Tuning a minibinder against a HicB-like antitoxin

The starting design is a helical minibinder of 73 residues, set against a bacterial protein that contains a HicB-like antitoxin domain. Every structure and outcome below is a prediction, with no laboratory measurement behind it.

Target sequence: MWYCKNVMQSYTYRIIIEPDERNTFHAYVPALPGCHTWGESINQARKNIQDAIDVYIRSLIVDGLDVPQDNGFEFVATVSFTPRTSLKKKSSRRVYA

Starting binder sequence: NLKEISKKLSEEDKKKYRRMLREGFQSPVEEYKFFRKVMKKIGFSDEEIEKIYLKEVKKPRGTKTWLTKLLLQ

Computed backbone of the complex, before any changes:
């Protein structure tokens, strides 16, 4: 395999860190199947998963395999609620553009 | 010395083991069993394997990362 160049030379991955059963944290990378680690804190799990990503990618390159890209979409949504339902709320005269 | 240790494995075995590590294991127990299998293939005794695990592998809790580094040598 002669390396087939993509237009991008860097790789960006979403990392999931979640608490697990015993006050530890599980970290994994959705775009890299099997790339998992643990840590006793969020910060340790984050450092461990970065190291795991590095060696995972190196192992792909050494074996002549393509490095997966993270094609997932990430959205940030703000949802606003009134803490109590209030019927006293006045109509808004928001500007029409 | 990871470089000297890795020389005891064939390139075929290293490639196979790197693939298995990327695919992952069902549990930490299965991962540990794989670690022991690789270390015994290299020629370590059970006692030596336990010492290496406790000293270098478990802390930082990185069996997969440690083995992958070995297999990249």
């Amino acid at each position: 395999m002669w390396y087939c160049k993509n237009v991008m030379q860097s790789y960006t991955y979403r990392i999931i860190i979640e608490p697990d059963e015993r006050n530890t944290f599980h970290a994994y990378v959705p775009a890299l199947p099997g790339c998992h680690t643990w840590g006793e804190s969020i910060n340790q799990a984050r450092k461990n998963i970065q190291d795991a990503i590095d060696v995972y990618i190196r192992s792909l390159i050494v074996d002549g395999l393509d490095v997966p890209q993270d094609n997932g979409f990430e959205f940030v949504a703000t949802v606003s609620f009134t803490p109590r339902t209030s019927l006293k709320k006045k109509s808004s005269r928001r500007v029409y553009a | 010395n990871l470089k000297e240790i890795s020389k005891k494995l064939s390139e075929e075995d290293k490639k196979k083991y790197r693939r298995m590590l990327r695919e992952g294991f069902q549990s930490p127990v299965e991962e540990y069993k794989f670690f022991r299998k690789v270390m015994k293939k290299i020629g370590f005794s059970d006692e030596e394997i336990e010492k290496i695990y406790l000293k270098e592998v478990k802390k930082p809790r990185g069996t997969k990362t440690w083995l992958t580094k070995l297999l990249l040598q």

The binder sits mainly along a helical stretch of the target. From binder helix 2, R18 and R22 form salt bridges with target D63, and K15 lies against the same aspartate. From binder helix 5, T68, K69 and L72 gather around target V55, while K69 also pairs with target D51 and K64 hydrogen-bonds to the backbone of target G34, in a loop. This design is the current lead as the first round begins, and all mutations are made in the binder.

1. The mutations R18->E/R22->M/L72->F touch both contacting helices. R18 and R22 engage target S59 and D63, R22 also lies against target Y56 and L60, and L72 covers target V55, R58, S59 and V62. The modelled interaction gets far weaker, and the lead is unchanged. The variant has no reliable placement on the target. Removing the arginines and bringing a negative charge toward D63 is a plausible cause, though the bulkier phenylalanine may contribute.

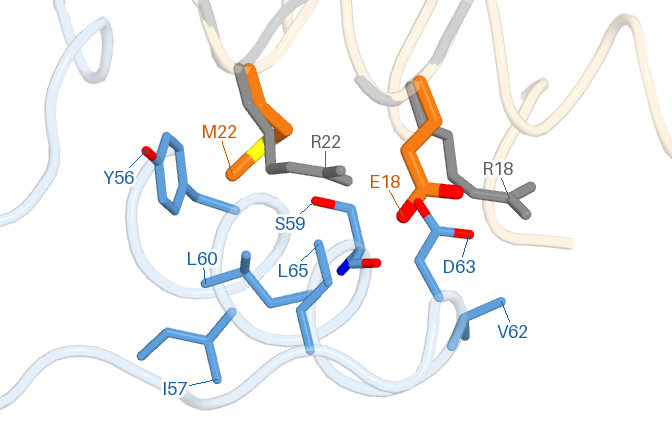
R22->M and R18->E, with the variant laid onto the earlier pose, showing old side chains in gray, new ones in orange and target residues, including Y56, S59, L60 and D63, in blue. Only one of the repeated predictions is pictured each time, with dashes for its possible hydrogen bonds; some don't hold up in repeat predictions, and the text doesn't count them.

2. In R18->L/T68->L, leucines replace the arginine paired with target D63 and the threonine resting on target V55. The result is a large predicted loss, and the pair is dropped. No dependable pose emerges. Leucine cannot make a salt bridge, and at position 68 it may be too large, but the round does not separate these effects.

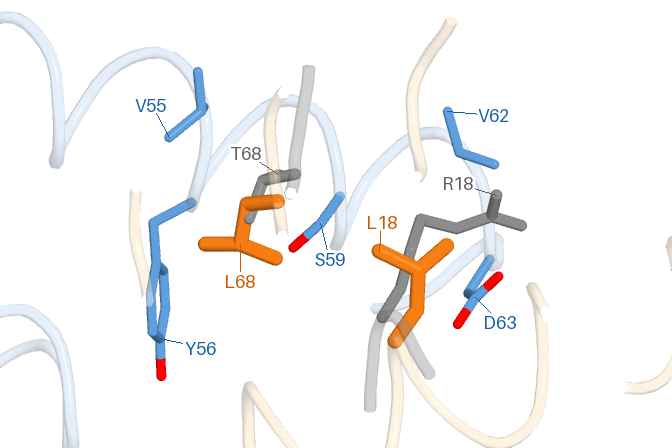
R18->L and T68->L, with target V55, Y56, S59, V62 and D63.

3. Next comes R22->Y/P60->T/T65->N. Binder R22 hydrogen-bonds to the side chain and backbone of target S59 while pairing with D63. P60 only grazes target N48, and T65 is at the fringe of target D51, A52 and V55. The calculation strongly disfavors this variant, and its position on the target is uncertain. Tyrosine probably cannot reproduce arginine's combination of charge and hydrogen-bond donors, although losing the proline could also unsettle the binder's loop.

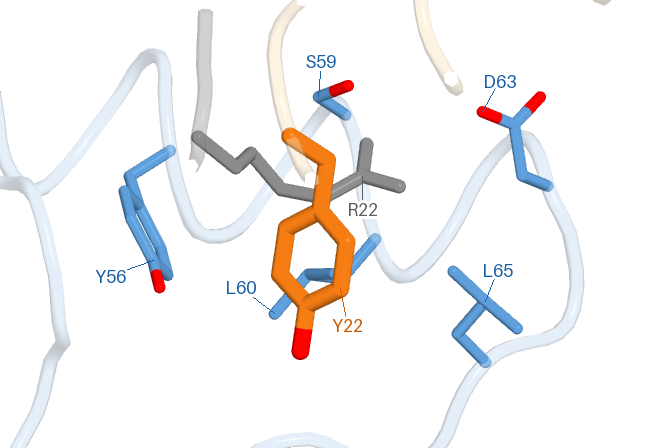
R22->Y beside target Y56, S59, L60, D63 and L65.

4. K15->E/K69->N/L72->V alters the lysine against target D63, the lysine paired with target D51, and the leucine lying between target V55 and V62. The variant is far inferior by the score and is set aside. Its contacts cannot be assigned with confidence. E15 may repel D63, while valine may be too short to cover the surface that leucine reaches.

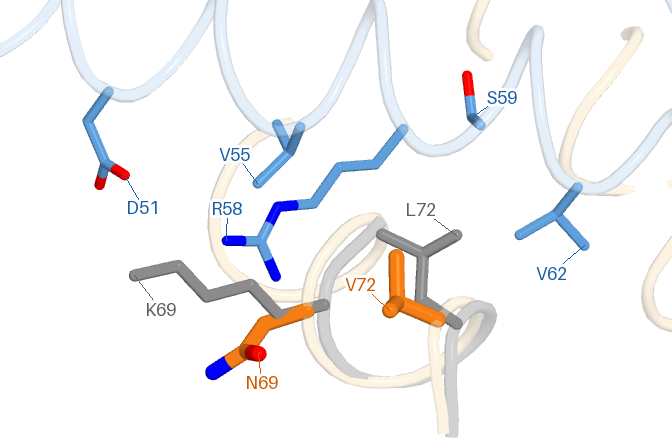
L72->V and K69->N, with the variant superimposed on the earlier pose, near target D51, V55, R58 and V62.

5. With K15->Y/R22->N/T68->W, the residues exchanged are K15 at target D63, R22 across target Y56, S59, L60 and D63, and T68 at target V55. A large predicted loss follows, and the lead stays. The model settles on no clear arrangement. Asparagine is neutral and much shorter than arginine, and the aromatic rings may crowd the target helix; any of these changes could be responsible.

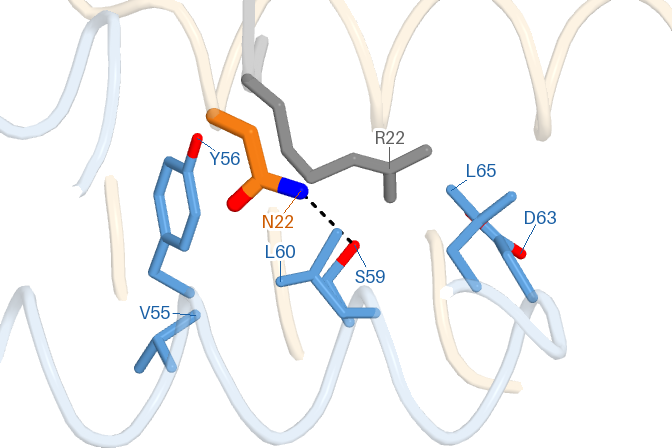
R22->N among target V55, Y56, S59, L60 and D63.

6. This round tests K15->E/R18->K/R61->E. K15 and R18 both meet target D63, whereas R61 brushes target T37 and E40. The modelled interaction becomes much weaker, with no trustworthy pose to inspect. Position 18 remains positive, but the charge reversals make the binder more negative, which probably suits this acidic part of the target poorly.

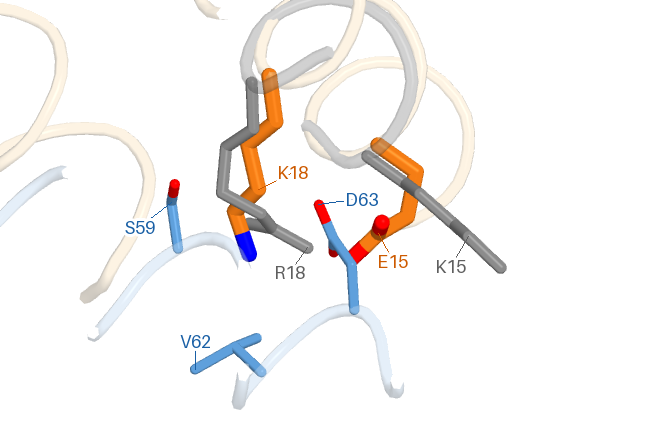
R18->K and K15->E, with the variant placed on the earlier pose, beside target S59, V62 and D63.

7. P28->R/V29->E changes neighboring residues in binder helix 3, neither of which is in steady contact with the target. The pair is favored by the calculation, and the variant becomes the current lead. R28 forms a salt bridge with target D20, although it also approaches the like charge of the target's own R22. E29 has no lasting partner. The gain likely comes from reaching a target strand beyond the original footprint, but neither mutation is tested alone.

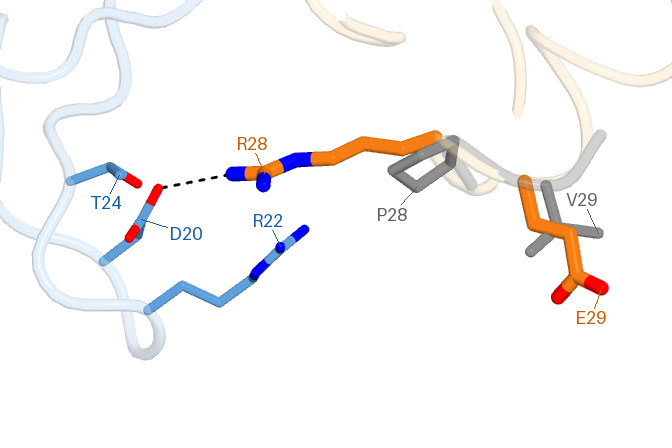
P28->R and V29->E, with target D20, R22 and T24.

8. R18->K/R22->Q/E31->N replaces the binder arginines at target S59 and D63, together with a glutamate that makes no regular contact. By the score this variant is far inferior to the current lead, and it cannot be placed reliably. Lysine retains charge and glutamine can hydrogen-bond, so the result suggests a need for arginine's reach and broad guanidinium group, though an effect of E31->N is not excluded.

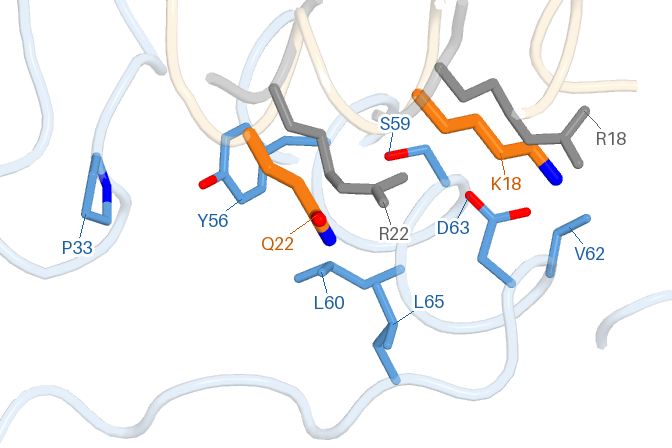
R22->Q and R18->K, with the variant overlaid on the earlier pose, near target Y56, S59, L60 and D63.

9. The single mutation K69->E reverses the charge of a residue that, in the current lead, rests on target V55 and no longer pairs with D51. The modelled interaction gets stronger, and E69 is carried forward. It forms a salt bridge with target R58, which probably explains why an acid suits this position. The binder also shifts: its R18 packs against target V62 and D63, and its R22 against S59, while R28 loses its bridge to target D20 and K64 its hydrogen bond to target G34.

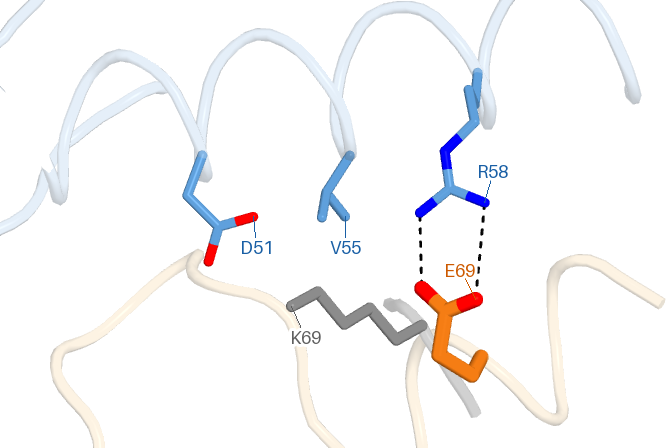
K69->E with target D51, V55 and R58.

10. In R28->K/T63->A/K64->S, R28 starts without a steady partner and T63 lies on target N48 and D51. K64 contacts target D51 and V55, with a backbone hydrogen bond to D51, and sits near the like charge of target R58. The score is essentially unchanged, so the lead is retained. A63 and S64 fall out of contact, but in a shifted pose K28 meets target W38, R61 pairs with target D51, and T65 settles on D51 and V55. The new contacts seem to offset those lost.

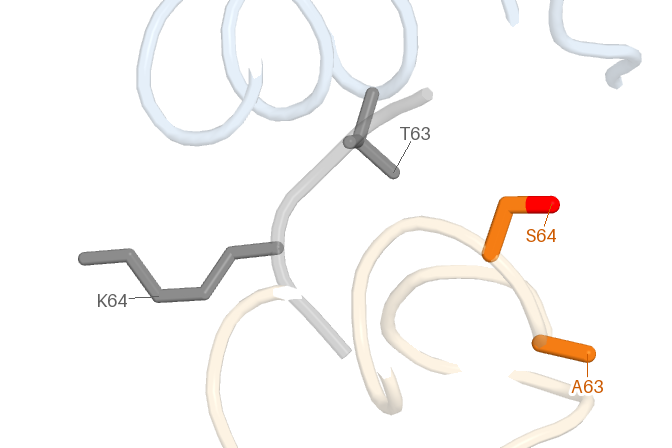
T63->A and K64->S, with the old binder laid onto the new pose and no target residue near enough to draw.

11. G62->I/T68->V puts branched hydrophobic residues in helix 5, where G62 skims target H36, A52 and V55, and T68 leans on V55. The predicted loss is large, and neither is kept. V68 still touches V55, while I62 finds no steady partner. Elsewhere, binder K15 leaves target D63, and R28 and R61 replace P60 against target W38. These exchanges do not readily explain so large a loss; one possibility is that isoleucine fits poorly where glycine sat.

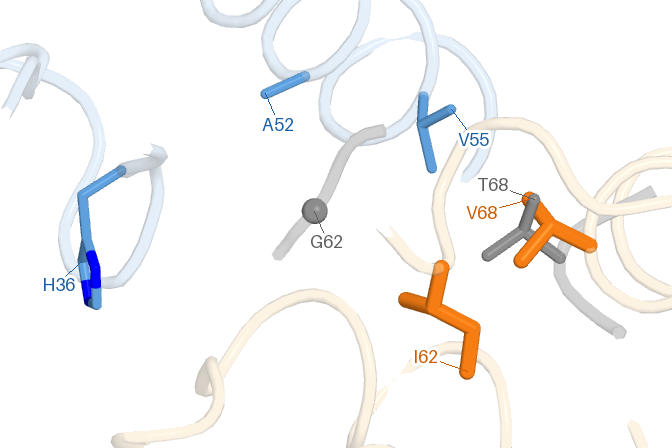
T68->V and G62->I near target H36, A52 and V55.

12. T63->S/K64->Y/T68->V changes the threonine on target N48 and D51, the lysine on D51 and V55, and the threonine on V55. The calculation disfavors the combination. S63 only grazes target T37 and W38, Y64 makes no lasting contact, and V68 remains on V55. As the pose moves, binder R18 and R22 lose some packing, which may outweigh new contacts such as binder K59 on target W38. T68->V accompanies a loss here and in round 11, but its own share is unknown.

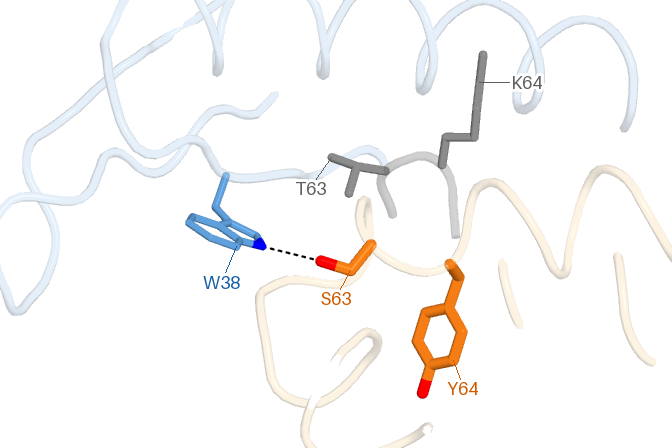
T63->S and K64->Y, with the old binder superimposed on the new pose, beside target W38.

13. L72->N exchanges the leucine lying against target R58 and S59 for a polar residue of similar size. The modelled interaction gets weaker, so leucine stays. N72 touches the same residues and adds a hydrogen bond to the backbone of target V55. In the altered pose, binder R28 regains target D20, but binder R22 loses its packing on S59 and P60 leaves target W38 and N48. A nonpolar side chain probably suits this site better, since an added hydrogen bond need not repay the cost of stripping water from an amide.

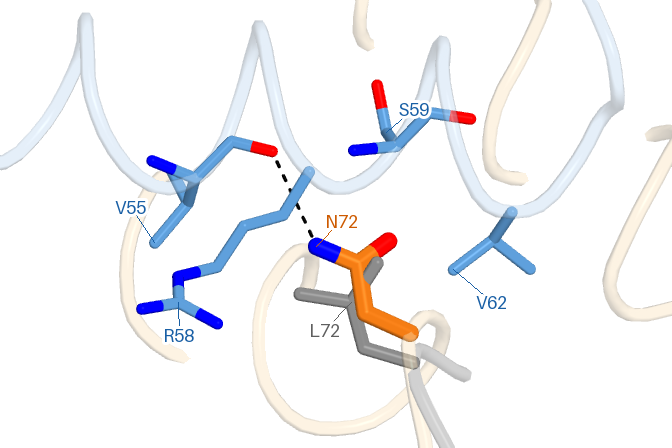
L72->N with target V55, R58, S59 and V62.

14. The pair R22->W/R61->N replaces the arginine engaged with target Y56, S59, L60 and D63, and the one that lies on target H36 and makes a backbone hydrogen bond to T37. It is heavily disfavored by the calculation and yields no credible pose. Tryptophan offers a broad packing surface but no positive charge, so losing the polar network around S59 and D63 is a likely cause.

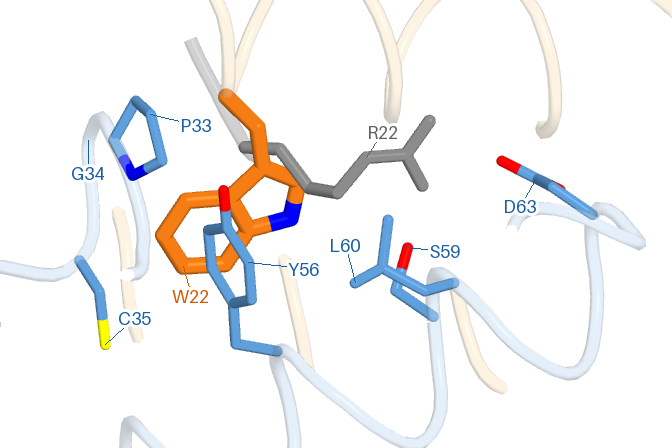
R22->W with target P33, G34, Y56, S59, L60 and D63.

15. R61->A, made alone, trims the side chain resting on target H36 to a methyl group. The calculation rates it about level with the current lead, which is kept. A61 loses the H36 contact but preserves the backbone hydrogen bond to target T37, which needs no long side chain. The arginine thus appears dispensable, pointing to R22->W as the likelier source of the loss in round 14.

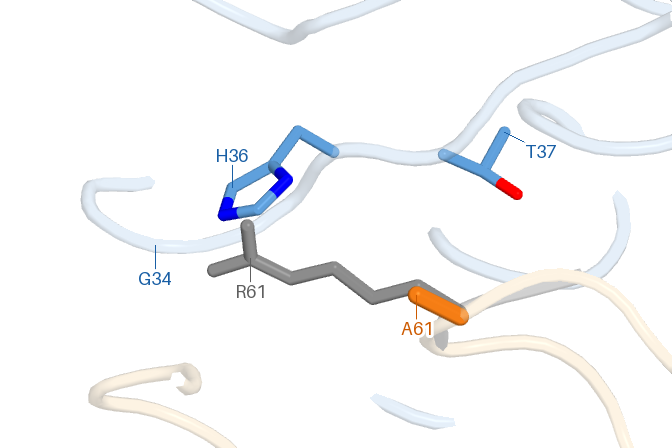
R61->A next to target G34, H36 and T37.

16. R18->L/R61->H/T63->R acts on R18 at target S59, V62 and D63, R61 at target H36 and T37, and T63 at target N48 and D51. The outcome is a large predicted loss, with no well-defined complex. Because position 61 tolerates alanine, suspicion falls more on the missing R18 salt bridge or on the added bulk at position 63.

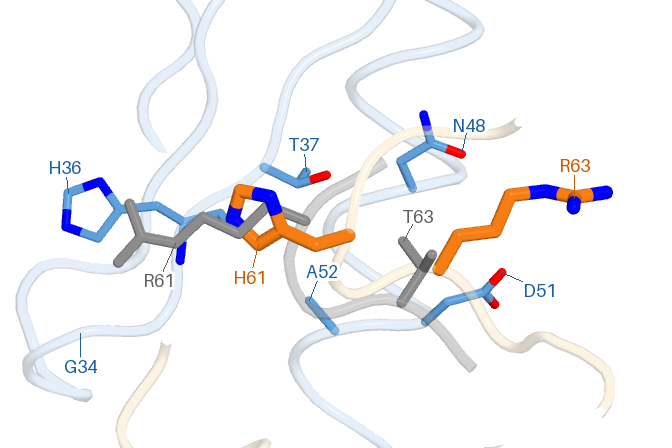
T63->R and R61->H among target H36, T37, N48, D51 and A52.

17. In M20->I/E23->Q/P60->G, M20 has no steady target contact, E23 just reaches target G34, and the loop residue P60 lies against target W38 and N48. The variant is superior by the score and becomes the current lead. I20 and Q23 behave much like their predecessors, and G60 only brushes W38. The pose shifts, however: binder R28 recovers its salt bridge to target D20 and packs against target R22 despite their like charges, while binder R18 and R22 give up some packing. Contacts at the mutated sites do not explain the gain. A more flexible loop may let the binder settle differently, but no single mutation can be credited.

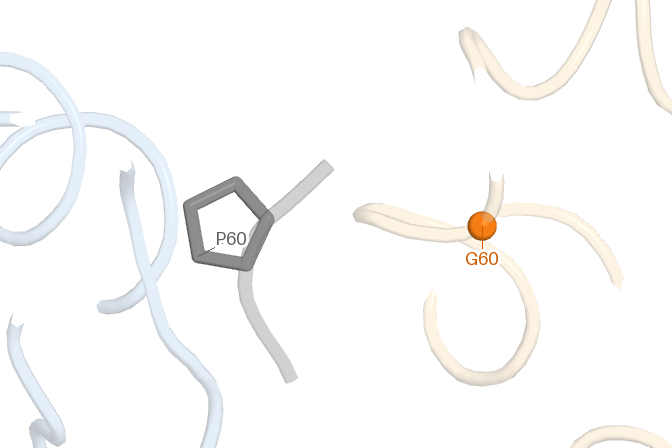
P60->G, with the old binder overlaid on the new pose and no target residue within drawing range.

The best design is the lead from round 17. It carries M20->I/E23->Q/P28->R/V29->E/P60->G/K69->E and represents a large predicted gain over the start, with a confidently modelled interface.

Final binder sequence: NLKEISKKLSEEDKKKYRRILRQGFQSREEEYKFFRKVMKKIGFSDEEIEKIYLKEVKKGRGTKTWLTELLLQ

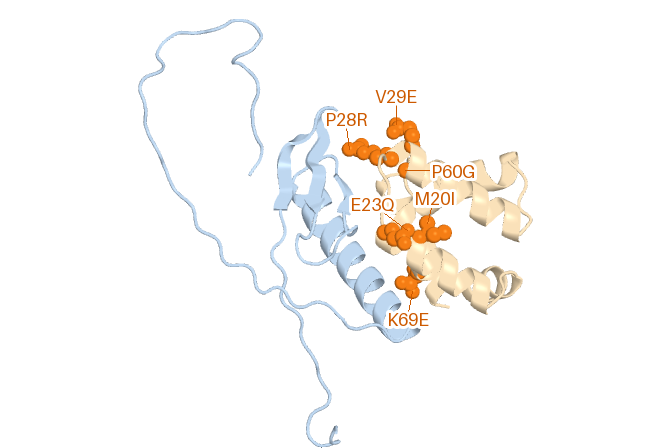
The whole final complex, with the target pale blue, the binder pale orange and side chains that differ from the start as orange spheres.

The predictions favor a binder that holds target S59 and D63 with arginines at positions 18 and 22, with K15 alongside. Every variant that replaces either arginine fares far worse, even with lysine at 18, although each also carries other mutations. Along the same target helix, they favor a nonpolar leucine at binder position 72, over target V55, R58, S59 and V62, and an acid at 69 to pair with R58, even with target D54 nearby. In the final model, binder T65 and T68 add compact packing on V55, and K64 hydrogen-bonds to the backbone of target G34 and H36.

Beyond that helix, the predictions favor a charged pair: binder R28 bridges to target D20, hydrogen-bonds to T24 and lies against W38, while binder E29 pairs with target R22. Binder positions 61, 63 and 64 appear more forgiving and can accept small side chains, and glycine at 60 belongs to a favored combination. The calculations argue against removing positive charge near target D63, against a polar amide at binder position 72 and, less certainly because these mutations never appear alone, against larger or more hydrophobic residues at binder positions 62 and 68.